The target is the bacterial protein XisI.

Target sequence: MDKLNQYQTIIQDLLLEHAKTKPAYGDIEVDVSFDAERHHYQIWHTGWLQKRWVHHCPMHFTIRNNKIWLLANSTEYDLAQELVEQGVPKQDIVLGFHPSYMRELSDYAVG

Starting binder sequence: PTFEETMEELGILFELALEDPEMLKYSKQLIAKLLFRLNPEEIEVVAKEFGDEVIEEPDYIVIIIFSPSGKELVIIITKKHVEVFVQPRQ

Structure prediction before any mutation:
């Protein structure tokens, strides 16, 4: 299994584990969306919190040039560190939601 | 960092999240991490200081902060989780 397949498995398992936690608030559905052809892996929260419509993507990964890009994290979880704990080297992780100049200040890859 | 330093940082991040689309992607996670470290009494202080609308339920609290531009920052806090996003004002 090459690096791309290894990283895809790590991401899918991580997101499936996070998706097991039902939101304690409102009437919210939790859906995973995996596109293995284009390498986009997402969790979506959709539903009603009282009178408020909730529809957003709290977690989003993509794989680009054999590196994992974290594109969205709306939560307190340190998703990049969770990848490290699963054996992904920091130099294969990009904090994609950071602008480029901030990526140069971290131990993670710039791109 | 002290609670007062955290309050100052939260105020900056709330404004960035509401008014700067490029910084929203980054500030959501920081807001969530800062709030996750607070105890319930400190969360009540944040809600009172910053919340334009506050929903309190036994298992969660929602802090909603309105922007002049017609957006709202939605912050949902449970015992085990914080979630932060911006959407059009409902």
């Amino acid at each position: 299994m090459d690096k791309l397949n290894q990283y895809q498995t790590i991401i899918q398992d991580l997101l499936l584990e996070h998706a097991k936690t039902k939101p304690a608030y409102g009437d919210i559905e939790v859906d995973v969306s995996f596109d293995a052809e284009r390498h986009h892996y997402q969790i979506w929260h959709t539903g009603w919190l009282q009178k408020r419509w909730v529809h957003h993507c709290p977690m989003h990964f993509t794989i680009r040039n054999n590196k994992i890009w974290l594109l969205a994290n709306s939560t307190e979880y340190d998703l990049a560190q969770e990848l490290v704990e699963q054996g992904v080297p920091k130099q294969d992780i990009v904090l994609g939601f950071h602008p480029s100049y901030m990526r140069e200040l971290s131990d993670y890859a710039v791109g | 960092p002290t609670f007062e330093e955290t309050m100052e940082e939260l105020g900056i991040l709330f404004e960035l999240a509401l008014e700067d689309p490029e910084m929203l992607k980054y500030s959501k996670q920081l807001i969530a991490k800062l709030l996750f470290r607070l105890n319930p009494e400190e969360i009540e202080v944040v809600a009172k200081e910053f919340g334009d609308e506050v929903i309190e339920e036994p298992d969660y609290i929602v802090i909603i902060i309105f922007s002049p531009s017609g957006k709202e920052l939605v912050i949902i806090i449970t015992k085990k989780h914080v979630e932060v996003f911006v959407q059009p004002r409902q």

Every structure here is computed, and every verdict on binding is a prediction drawn from the modeled interface rather than a measurement.

The binder's E53, in its first strand, forms a salt bridge with target R52. What happens if E53P removes that charge?

Prediction: The design scores about level with the start, which remains the best design so far. Proline makes no steady target contact. This salt bridge seems dispensable, perhaps because binder E72 also pairs with R52.

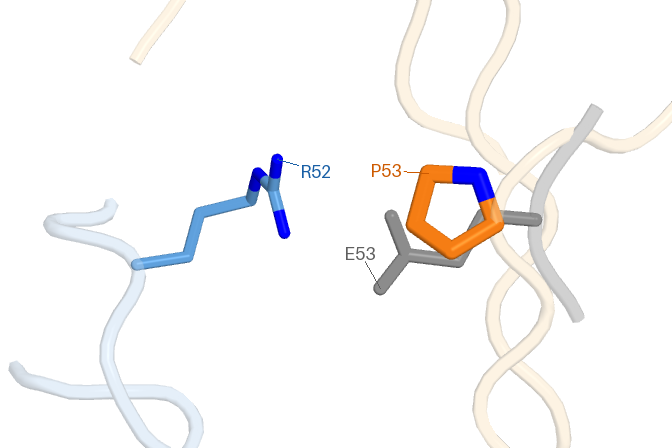
E53P beside target R52, with the old side chain in gray, the new one in orange and the target in blue. In every panel, a dashed line is a polar contact in that particular model; the discussion ignores those that don't recur across predictions.

In the same strand, binder I55 rests against target Q50. How does I55M, with its longer, more flexible side chain, compare?

Prediction: Again the two are roughly even, and isoleucine stays. Methionine reaches target L49 as well as Q50, but the added contact brings no clear gain.

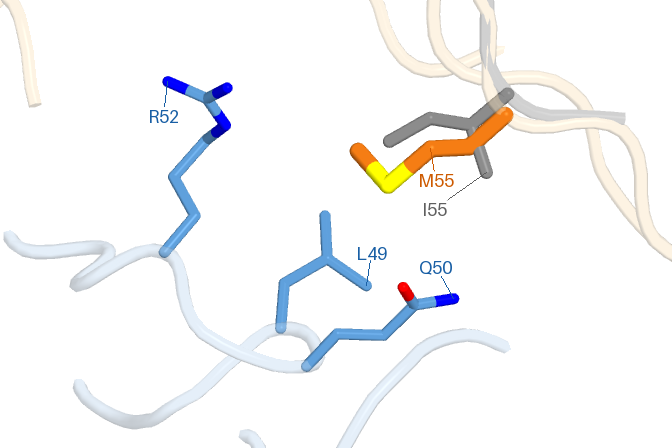
I55M with target L49, Q50 and R52.

Binder F36, in the second helix, lies against target E76. What does F36R do by placing a positive charge next to that acid?

Prediction: It comes out behind the start. Arginine does form a salt bridge with E76, but other contacts disappear, including binder Q29 with target N73 and binder H81 with target T75. The ring may support the surrounding packing in a way that a charge pair cannot replace.

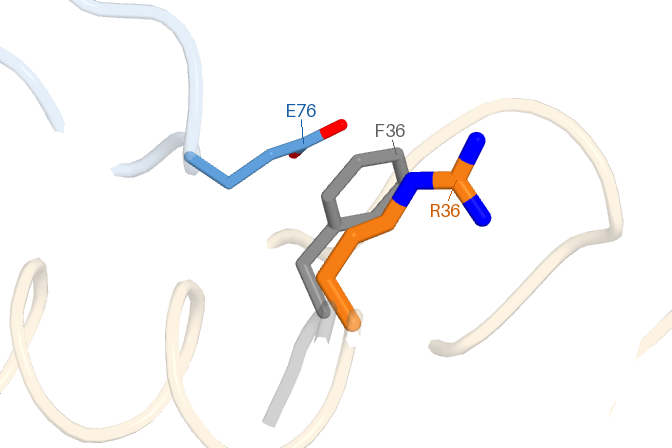
F36R next to target E76.

The binder's terminal residue, Q90, touches target R52 and hydrogen bonds to the backbone of target W53. What follows from Q90K?

Prediction: This design is expected to be a weaker binder than the start. Lysine only grazes W53, and the hydrogen bond is gone. A neutral amide probably suits that backbone better, and a positive charge may be unwelcome near R52.

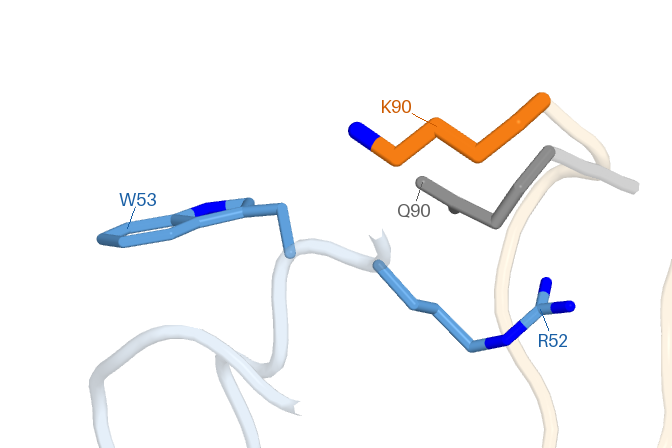
Q90K with target R52 and W53.

Return to binder F36 and its contact with target E76. How does F36L fare, keeping the position hydrophobic but removing the ring?

Prediction: It scores below the start. Leucine still touches E76, yet binder Q29 loses target N73 and binder I76 loses target L49, just as with arginine. Both results suggest that the size and shape of phenylalanine matter here.

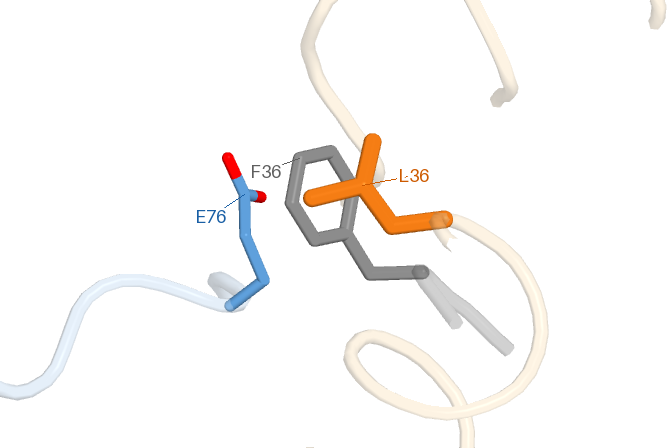
F36L next to target E76.

In the fourth strand, binder F85 sits against target V54 and H56. What is the effect of F85R?

Prediction: The design falls far behind the start, and the model finds no reliable way to place it on the target. There are thus no new contacts to interpret. A plausible cause is the cost of burying a charge where a nonpolar ring used to fit.

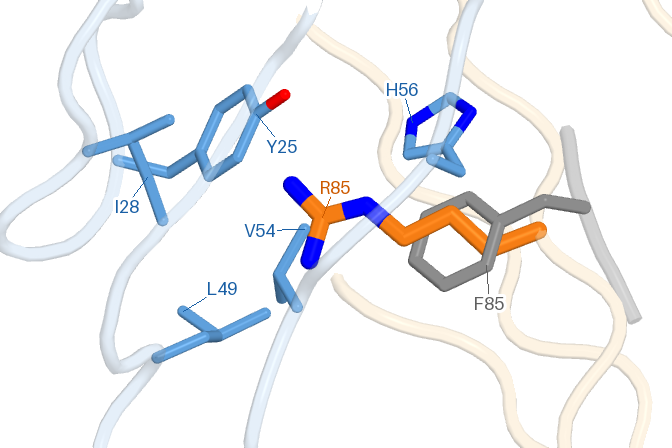
F85R, overlaid on the earlier design's pose, with target Y25, I28, L49, V54 and H56.

Binder K33, in the second helix, leans on target E76, while binder E72, in the third strand, forms a salt bridge with target R52. What if K33N and E72D shorten both side chains?

Prediction: The pair comes out behind the start. Asparagine hydrogen bonds to the backbone of E76, but aspartate makes no steady target contact. It may be too short to reach R52, though the loss cannot be assigned to either mutation alone.

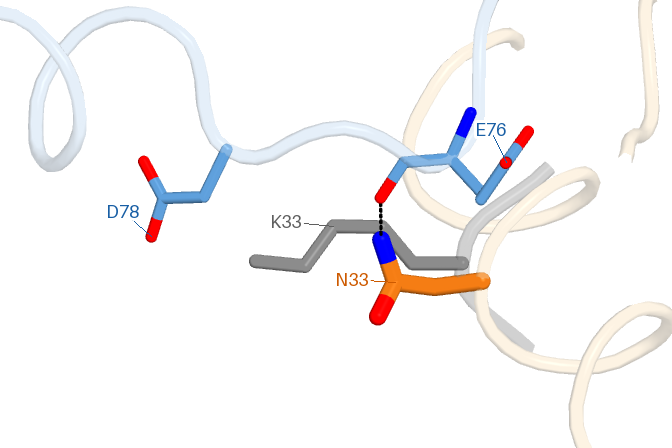
K33N with target E76 and D78.

Consider binder F85 again, against target V54 and H56. Where does the smaller, nonpolar leucine of F85L leave the design?

Prediction: It scores above the start and becomes the best design so far. Leucine keeps only the H56 contact, but elsewhere binder M23 now meets target M102, binder Q29 meets target F97, and binder E83 packs against target H45. The gain may come from the binder settling differently across the interface.

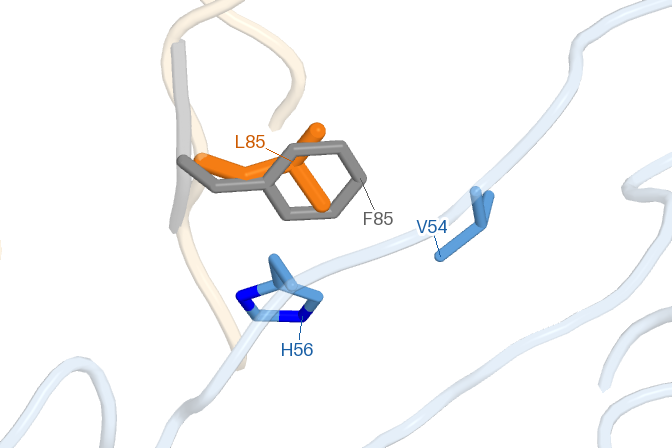
F85L with target V54 and H56.

Binder E53 and E72 each form a salt bridge with target R52. With L85 in place, what comes of making E53A and E72P together?

Prediction: This design scores far below the best so far, with no dependable model of the complex. Losing E53 alone was tolerated earlier, so R52 may need at least one acidic partner. Proline could also disrupt the third strand, since it lacks a backbone NH, and this design cannot separate the two explanations.

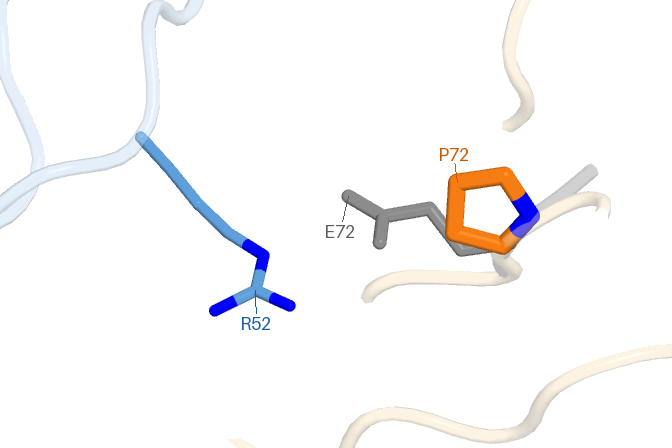
E72P near target R52, overlaid on the earlier design's pose.

Binder Q90 now rests on target W53 and still hydrogen bonds to its backbone. How does Q90E, similar in shape but negatively charged, compare?

Prediction: A weaker binder than the best design so far is expected. Glutamate finds no lasting target contact, despite the nearby target R52. With both charges faring worse, the neutral amide, which can donate and accept hydrogen bonds, looks like the useful feature.

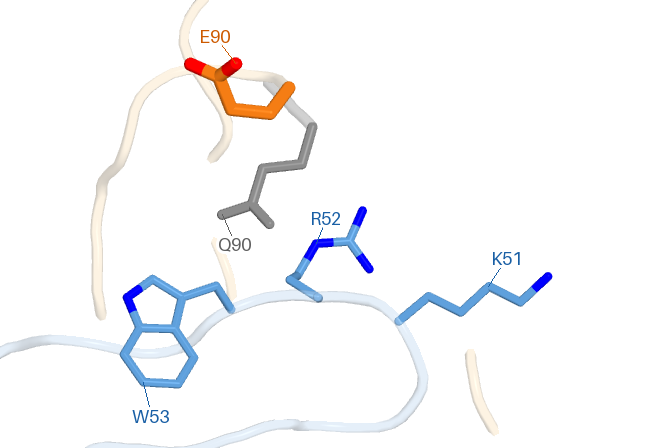
Q90E with target K51, R52 and W53.

In the second helix, binder K25 touches target F97, while binder L30 has no steady target contact. What do K25W and L30Q do together?

Prediction: They come out ahead, and both join L85 in the best design so far. Tryptophan spreads across target A72, N73 and F97, while Q30 makes no steady contact. Binder E22 gains a hydrogen bond to target Y101 and binder Q29 one to the backbone of target N73, although binder Y26 loses target H98 and M102. The broad ring is a plausible source of the gain, but a contribution from L30Q cannot be excluded.

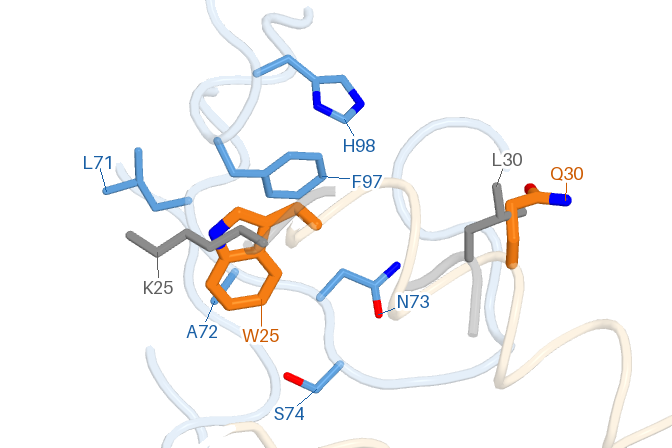
K25W and L30Q, with target L71, A72, N73, S74, F97 and H98.

Binder E22, in the same helix, now both touches target Y101 and hydrogen bonds to it. What if E22F offers that tyrosine an aromatic partner?

Prediction: The design lands far behind the best so far. Phenylalanine packs against target P99 and Y101 but cannot make the hydrogen bond, and binder Q29 loses its bond to target N73. A polar partner for Y101 appears to be worth more than the added nonpolar surface.

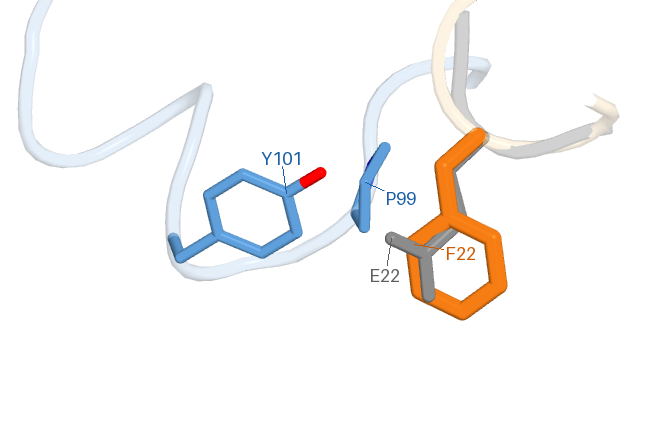
E22F with target P99 and Y101.

Binder L85 contacts target H56. How does L85Y fare, restoring a ring at this position, now with a hydroxyl?

Prediction: It is expected to be a stronger binder, and Y85 is carried forward in the best design so far. Tyrosine touches target S74 as well as H56, and binder Q87 gains a hydrogen bond to H56. Since phenylalanine scored below leucine in an earlier background, the ring alone is an unlikely explanation. The polar tip may suit the surroundings of S74.

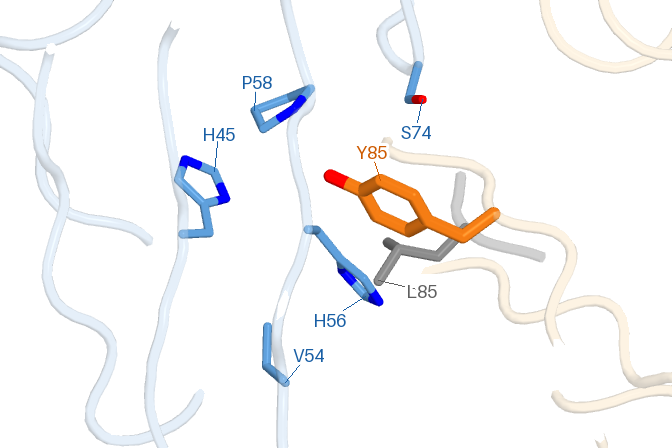
L85Y with target H45, V54, H56, P58 and S74.

Binder W25 covers target A72, N73 and F97, and binder I55 touches target Q50. What results from combining W25Q with I55Y?

Prediction: The combination scores far below the best design so far. Tyrosine keeps Q50 and adds a hydrogen bond to target R52, but glutamine retains only F97. The lost tryptophan surface is a likely cause, although the two mutations are not separated here.

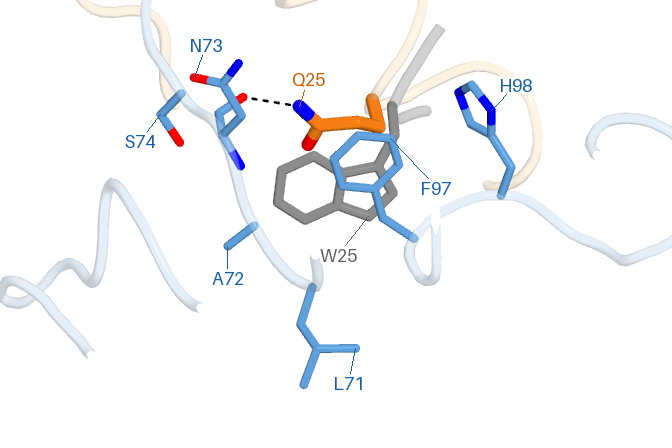
W25Q with target L71, A72, N73, S74, F97 and H98.

Binder I64, in the second strand, lies against target R52. What does I64D change by offering that arginine another acid?

Prediction: The design comes out about even with the best so far, and isoleucine is retained. Aspartate forms a salt bridge with R52, but binder E72 loses its own, and binder Q90 loses its hydrogen bond to target W53. The arginine seems to trade partners with no net benefit.

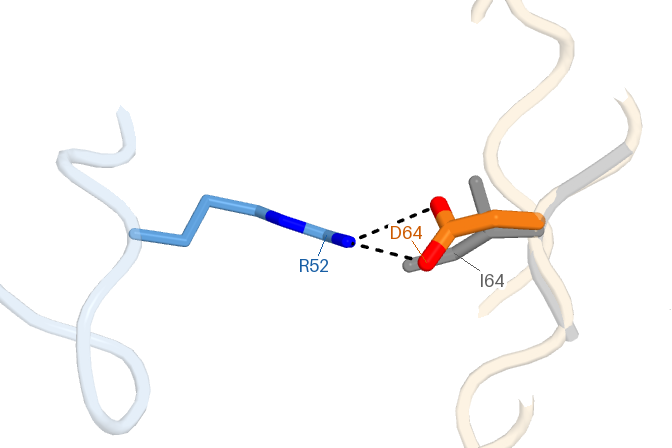
I64D beside target R52.

Take binder W25 once more, spanning target A72, N73 and F97. How does W25L alone, smaller but still hydrophobic, compare?

Prediction: It is expected to be a much weaker binder than the best design so far. Like lysine and glutamine, leucine reaches only F97. Binder E22 also loses its hydrogen bond to target Y101, and binder V82 loses a backbone pairing with target E76. This single mutation shows that W25 matters in the model, probably because of the breadth of its ring.

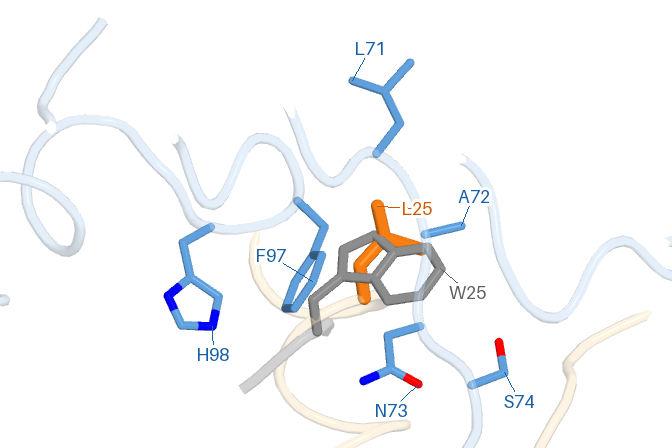
W25L with target L71, A72, N73, S74, F97 and H98.

The best design overall carries K25W, L30Q and F85Y, the last reached by way of leucine. It comes out far ahead of the start in the prediction, with a confidently modeled interface.

Final binder sequence: PTFEETMEELGILFELALEDPEMLWYSKQQIAKLLFRLNPEEIEVVAKEFGDEVIEEPDYIVIIIFSPSGKELVIIITKKHVEVYVQPRQ

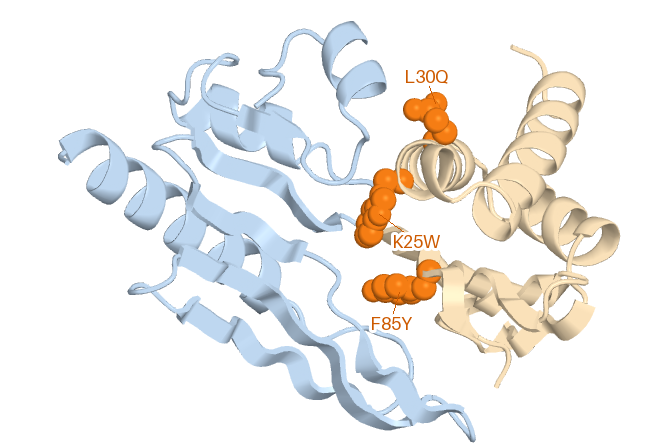
The final complex, with the target in pale blue, the binder in pale orange and side chains that differ from the start as orange spheres.

So what does XisI want from a binder? The predictions favor a strand that pairs with target S74 and E76 through the backbones of binder V84 and V82. Beside it, position 85 needs an uncharged side chain against target H56, with tyrosine the best of those tried. On the helix, they favor tryptophan at 25 across target A72, N73 and F97, glutamate at 22 for the hydrogen bond to target Y101, and phenylalanine at 36 against target E76. Around target R52 and W53, they favor keeping an acidic partner, here binder E72, and a neutral amide at 90. Binder positions 53, 55 and 64 each tolerate the single substitution tried there alone.

The changes to avoid, by these predictions, are a smaller side chain at 25, phenylalanine at 22, leucine or arginine at 36, arginine at 85, either charge at 90, and replacing both acids near R52 at once. A new salt bridge is no guarantee of progress: neither of those introduced here improves predicted binding, and each comes with contacts lost elsewhere.